User: The target is glyoxalase: MNDRENDLVKARPQISPKSISENMSNDERFQNSTLRPVIKLQSSLLIAAFRNYIIKRKNVFYDLSLEKRLQYIENAIQKDMKFRNSLKGMIIGQFTLKEYQEYIQNSSPLNKRMMNIVVERLKDNVLLFEKDVSFTAVI

The starting nanobody, numbered sequentially along its chain, is: QLQLVESGGGLVQAGGSLRLSCTASGSSRSQGWFRQGPGKEREFVASIHVSDGETYYVDSVKGRFTISRDNAKNTLYLQMNSLKSEDTAVYYCAALEITPSYGALHWGKGTRVTVSS

Modelled complex:
């Protein structure tokens, strides 16, 4: 028996389950039961990846106003396919086999939900993106 | 317009503790503390997400400082323990306001913390 599946689920942070209902679509259920917990688990890695993205583009992000920083985050994730795919891999790599099998049956709309959550999370963390500062997440 | 009022600064000996407070007049997505020491640029200290309580700390304060909120009072706290002289700074409360079409970062006026040896 492979303990990978149990360890992956056990590592995930608690998310409020009150938004889950029987009337919820399959996509909403996957979003709330898999995508949100996994993306929250991966938050420090996603933040680090975005910092590296900024460095690779000559730190232009730090010259931008807040509104332009928020737009920059959106563009990096929605329009830069190499970066988008790398973030997708960081998230999917934390799925159980059962979750992956569900995901591939409906991957296009779930990718849209996934990347929207990642954008939302990076925007919520825009305070963390300061030049020459290291961070540690504490749960 | 969202307003932030800090309090709780003061003079304390090294190894001591202080608790900073910041009361906000409106809602925000994320809140945090920044500080500016003598002759230095403003630096991030800690942040908290309003919706789910997730926190982040700069490494130099991890384990010594705790950020928290009282949602009923719309008040942000920073509990500072085991204070060191390098923690001497003006501490600023910050709040991030985001809507689908708007983003603004709001700052308080700051509260001074002096740590003496």

All structures and outcomes here are a structural model's predictions, unconfirmed by experiment.

The first design is Leu105Met. Binder Leu105 rests against target Leu127. Is this variant worse at binding than the start?

Model: No, they're predicted to be comparable, so the start remains the running best. Met105 also meets Leu127, apparently filling the same hydrophobic role.

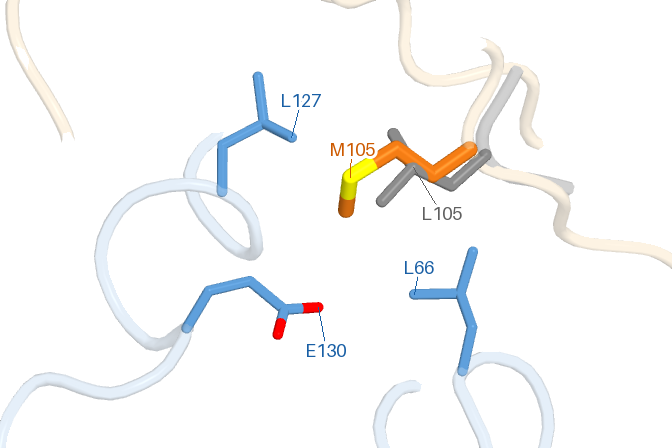
Leu105Met near target Leu66, Leu127 and Glu130, with the old side chain gray, the new orange and the target's residues blue. These views use one predicted model apiece and draw its polar contacts as dashes; only those that persist from model to model count as bonds in the text.

User: Binder Glu54 forms a salt bridge with target Arg121, while Gly103 grazes target Leu66, Glu67 and Leu70. Can Glu54Asp with Gly103Ser out-bind the running best?

Model: Yes, by a large predicted margin, and both edits carry forward. Asp54 pairs with target Lys40 as well as Arg121, and Ser103 touches Leu66 and hydrogen-bonds to Glu67. Either new polar contact could explain the gain.

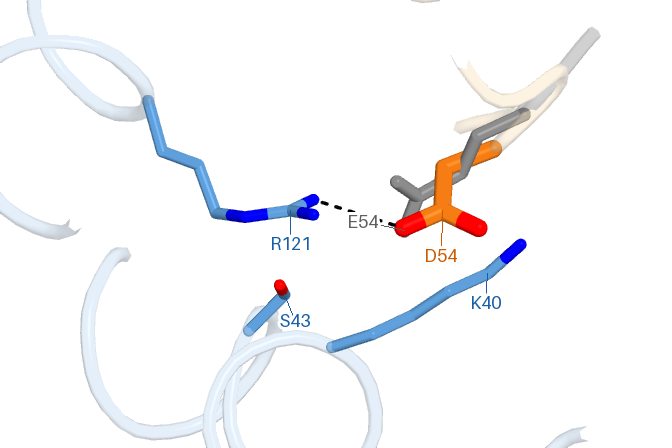
Glu54Asp near target Lys40, Ser43 and Arg121.

User: Binder Asp52 contacts target Lys40 and Arg121, and Tyr56 lies against target Ile47 and Leu128. Is Asp52Glu with Tyr56Lys a gain, a loss or neutral for binding?

Model: A large predicted loss. The binder shifts, with Glu52 keeping only Arg121 and Lys56 only Leu128. A charge probably suits that hydrophobic patch poorly, though either edit may contribute.

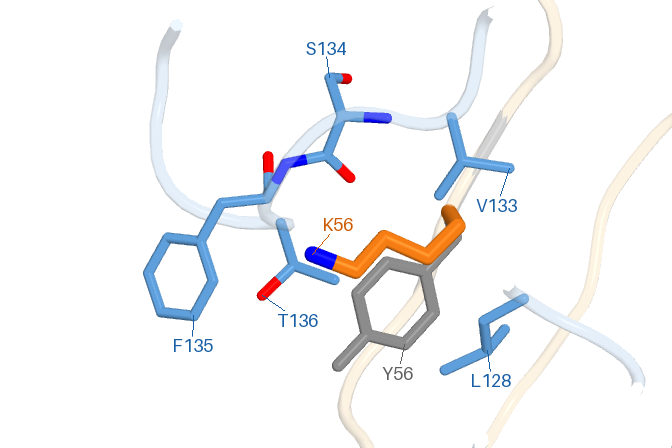
Tyr56Lys near target Leu128 and Phe135, with the old binder overlaid on the new pose.

User: Next, Tyr56Leu replaces the same tyrosine, and Leu96Phe replaces a leucine touching target Leu66, Asp124 and Val126. Is binding stronger or weaker?

Model: Weaker, as modelled. Phe96 adds target Leu70 and Leu127, but Leu56 misses Ile47. The lost reach may outweigh the added packing.

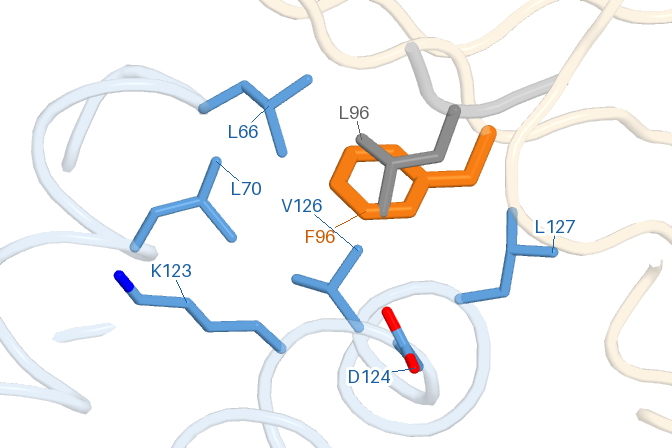
Leu96Phe among target Leu66, Leu70, Asp124, Val126 and Leu127.

User: Binder Gln31 brushes target Leu127, and Asp52 touches Lys40 and pairs with Arg121. Is Gln31Met with Asp52Trp worse at binding than the running best?

Model: No, it's predicted to be better, and both edits stay. Met31 remains peripheral, while Trp52 spreads over target Arg36, Lys40 and Arg121. Their long, positively charged side chains plausibly suit an aromatic ring, although this design doesn't separate the edits.

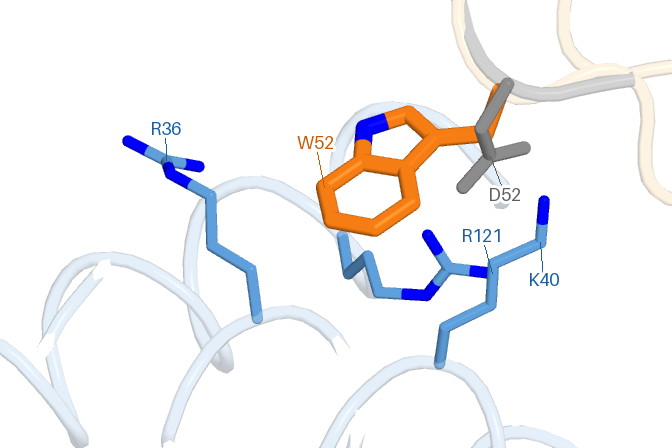
Asp52Trp beside target Arg36, Lys40 and Arg121.

User: Binder Ser47 skims target Leu128, and Ile98 leans on target Leu70. Can Ser47Thr with Ile98Asn out-bind the running best?

Model: No, it's predicted to fall far short. Thr47 settles against Leu128, but Asn98 finds no lasting partner, and binder Leu96 loses target Leu66. A polar amide may fit poorly beside these leucines.

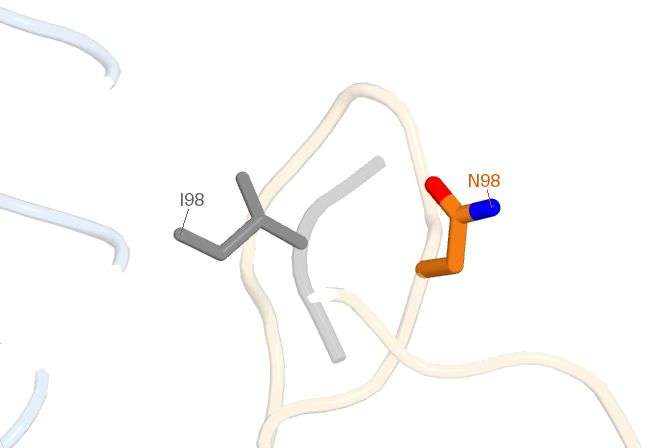
Ile98Asn, with the old binder overlaid on the new pose and no target residue near enough to draw.

User: Leu105Ile changes the binder leucine resting on target Leu127. Gain, loss or neutral?

Model: A predicted gain, making this the running best. Ile105 reaches both target Leu66 and Leu127, and binder Leu96 also picks up Leu127. Branching nearer the backbone seems to fit this hydrophobic cluster better.

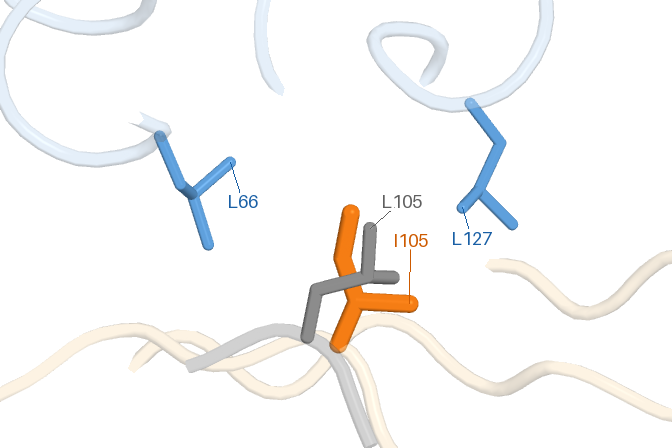
Leu105Ile beside target Leu66 and Leu127.

User: Binder Arg29 makes a salt bridge with target Asp124, and Ile105 touches those two leucines. Does Arg29His with Ile105Tyr make binding stronger or weaker?

Model: Much weaker, by prediction. His29 touches Asp124 without the salt bridge, while Tyr105 keeps both leucines and adds target Val126. The lost charge pair, tyrosine's bulk or both could be responsible.

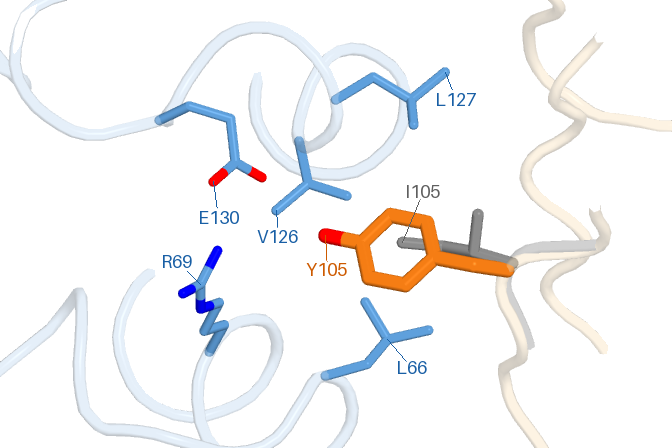
Ile105Tyr near target Leu66, Val126 and Leu127.

User: Binder Ser103 sits against target Leu66, and Ile105 spans Leu66 and Leu127. Is Ser103Glu with Ile105Met worse at binding than the running best?

Model: Yes, it's computed to be worse. Glu103 touches more of the target but brings its negative charge close to target Glu67, and Met105 loses Leu66. Repulsion and looser packing may both count.

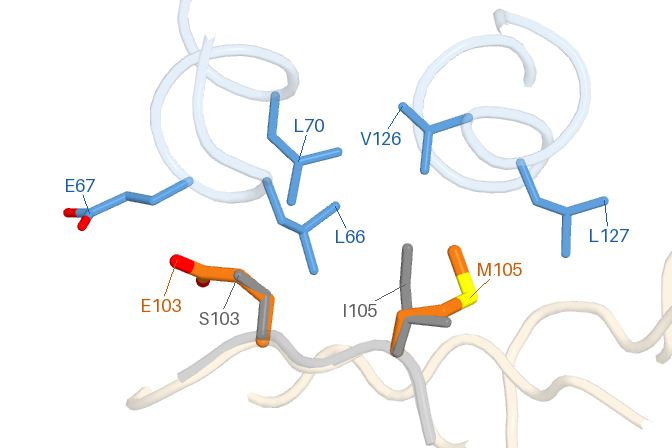
Ser103Glu and Ile105Met near target Leu66, Glu67, Leu70 and Leu127.

User: Binder Gly32 just reaches target Leu127, and Tyr56 covers target Ile47, Leu128 and Ala137. Can Gly32Arg with Tyr56Asn out-bind the running best?

Model: No, it's expected to fall far short. The model cannot place this binder reliably, so contacts offer no explanation. Crowding by arginine and loss of the aromatic ring are only guesses.

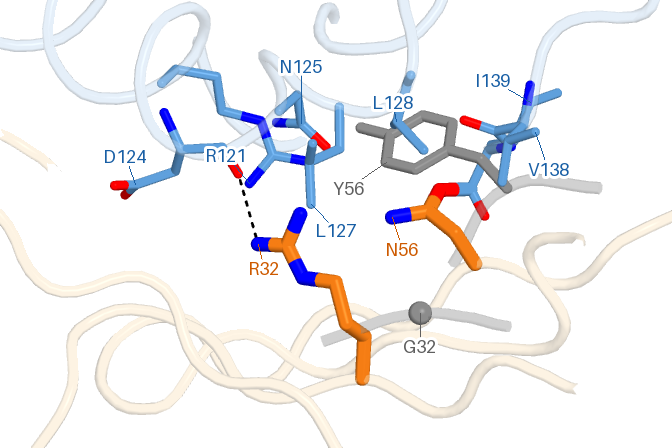
Gly32Arg and Tyr56Asn with target Asp124, Asn125, Leu127 and Leu128.

User: Asp54Thr replaces the binder aspartate paired with target Arg121. Would you label it gain, loss or neutral?

Model: A large loss in predicted binding. Thr54 holds no consistent contact, the binder moves, and its Trp52 leaves target Arg36 and Lys40. The negative charge probably anchors this loop.

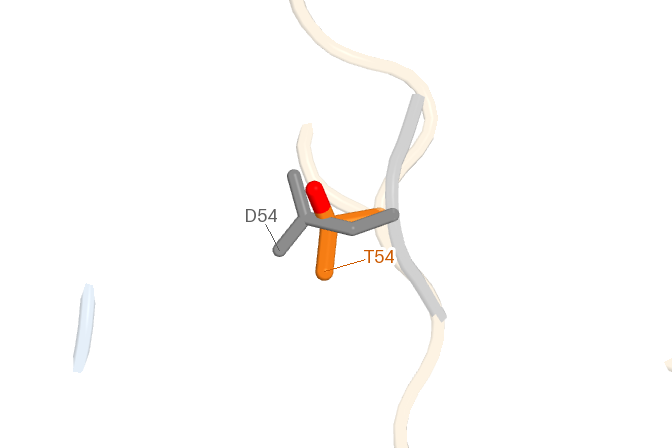
Asp54Thr, with the old binder overlaid on the new pose and no target residue within drawing range.

User: Binder Thr55 hydrogen-bonds to the backbone of target Val138 through both its backbone and its side chain. With Thr55Tyr, is binding stronger or weaker?

Model: Stronger, as predicted by the model, and the edit carries forward. Tyr55 keeps the backbone bond and lays its ring against Val138. Binder Asp54 gains target Ile139, and Tyr56 gains target Asn125 and Phe135. Covering this strand seems worth more than threonine's extra hydrogen bond.

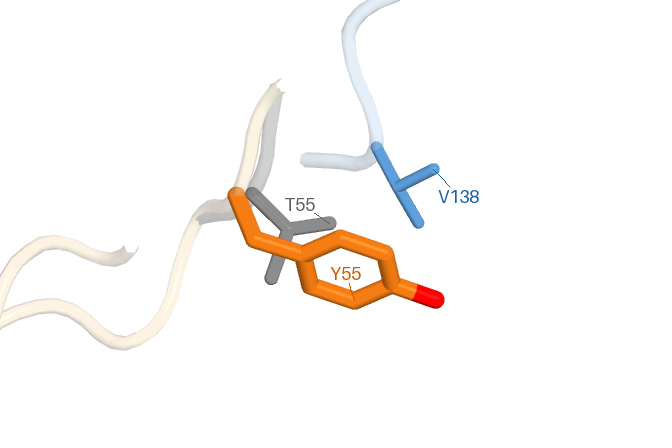
Thr55Tyr beside target Val138.

User: Binder Trp52 now touches target Ile15, Arg36, Lys40 and Arg121. Is the reversal Trp52Asp worse at binding than the running best?

Model: Yes, it's predicted to be worse. Asp52 keeps Lys40 and restores a salt bridge with Arg121, but gives up Ile15 and Arg36. This single edit suggests that broad packing matters more here than charge.

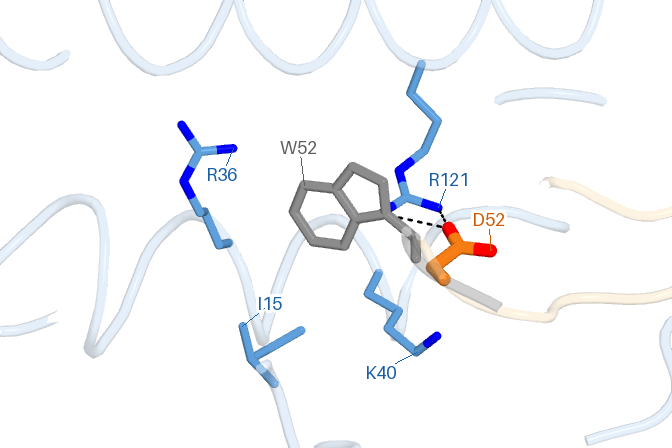
Trp52Asp near target Ile15, Arg36, Lys40 and Arg121.

User: Binder Asp54 contacts target Arg121 and Ile139, and Tyr55 holds target Val138. Can Asp54Ala with Tyr55Thr out-bind the running best?

Model: No, its modelled binding falls far short. Ala54 only grazes Val138, and Thr55 scarcely reaches target Thr136 and Val138. Removing both charge and ring likely loosens this stretch, consistent with the single edits at these positions.

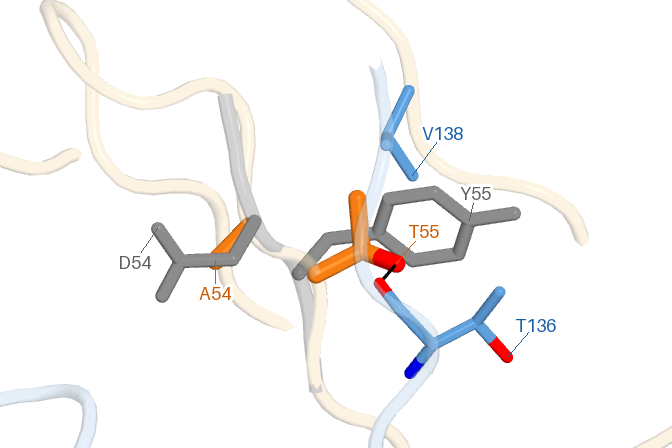
Asp54Ala and Tyr55Thr near target Thr136 and Val138, with the old binder overlaid on the new pose.

User: Binder Leu96 nestles among target Leu66, Asp124, Val126 and Leu127. Is Leu96Thr a gain, a loss or neutral?

Model: A predicted loss. Thr96 retains only Leu127, and is probably too short and polar to fill the site.

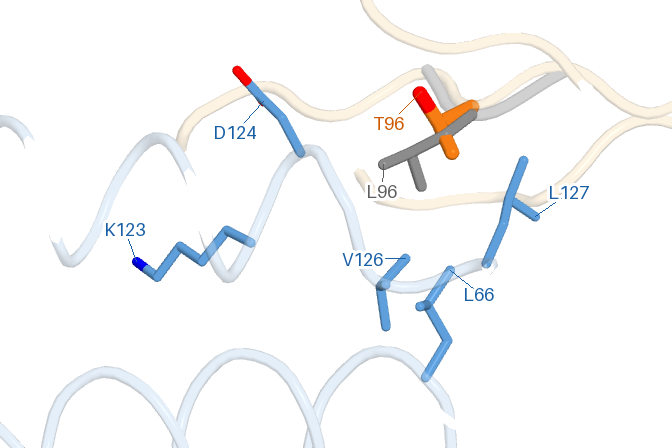
Leu96Thr among target Leu66, Asp124, Val126 and Leu127.

User: Binder Tyr56 hydrogen-bonds to target Ser43 and touches Ile47, Asn125, Leu128, Phe135 and Ala137. Is binding stronger or weaker with Tyr56His?

Model: Far weaker, the model predicts. His56 keeps Leu128 and Phe135 and bonds to the backbone of target Thr136, but binder Tyr55 and Tyr57 lose their backbone bonds to that strand. Tyrosine's longer reach may both fill the pocket and keep the neighboring backbone aligned.

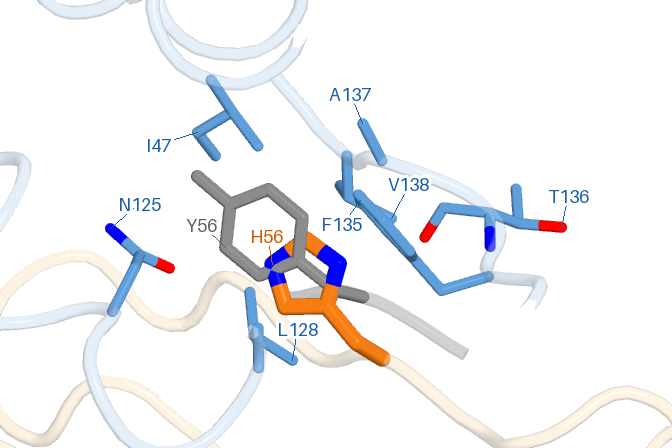
Tyr56His near target Ile47, Leu128, Phe135 and Thr136.

User: Which design is best overall?

Model: The one combining Gln31Met, Asp52Trp, Glu54Asp, Thr55Tyr, Gly103Ser and Leu105Ile. Its interface is modelled with confidence, and it is predicted to bind far better than the start.

Its sequence is: QLQLVESGGGLVQAGGSLRLSCTASGSSRSMGWFRQGPGKEREFVASIHVSWGDYYYVDSVKGRFTISRDNAKNTLYLQMNSLKSEDTAVYYCAALEITPSYSAIHWGKGTRVTVSS

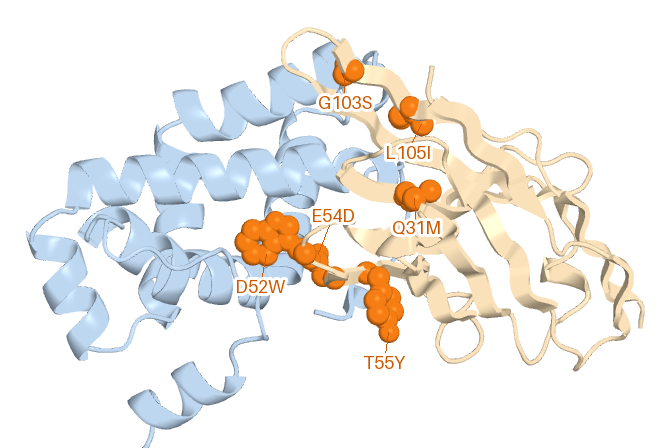
The final complex, with the target pale blue, the binder pale orange and side chains that differ from the start as orange spheres.

User: What does this target want from a binder?

Model: At the target's basic patch around Arg36, Lys40 and Arg121, the predictions favor a broad aromatic side chain at binder position 52 and an acidic one at 54, here tryptophan and aspartate. Along the target strand from Phe135 to Val138, they favor backbone pairing by binder Tyr55 and Tyr57, with the Tyr55 ring covering Val138 and Tyr56 reaching across to target Ser43, Ile47 and Leu128.

The hydrophobic surface around target Leu66 and Leu127 is predicted to prefer aliphatic side chains, with leucine at binder position 96 and isoleucine at 105. Binder Arg29, paired with target Asp124, and Ile98, against target Leu70, also look worth keeping, though that evidence comes from paired edits.

The predictions argue against removing the charge at 54 or putting smaller, polar residues at 56 or 96. More tentatively, they disfavor an acid at 103 beside target Glu67 and a bulky residue in place of binder Gly32.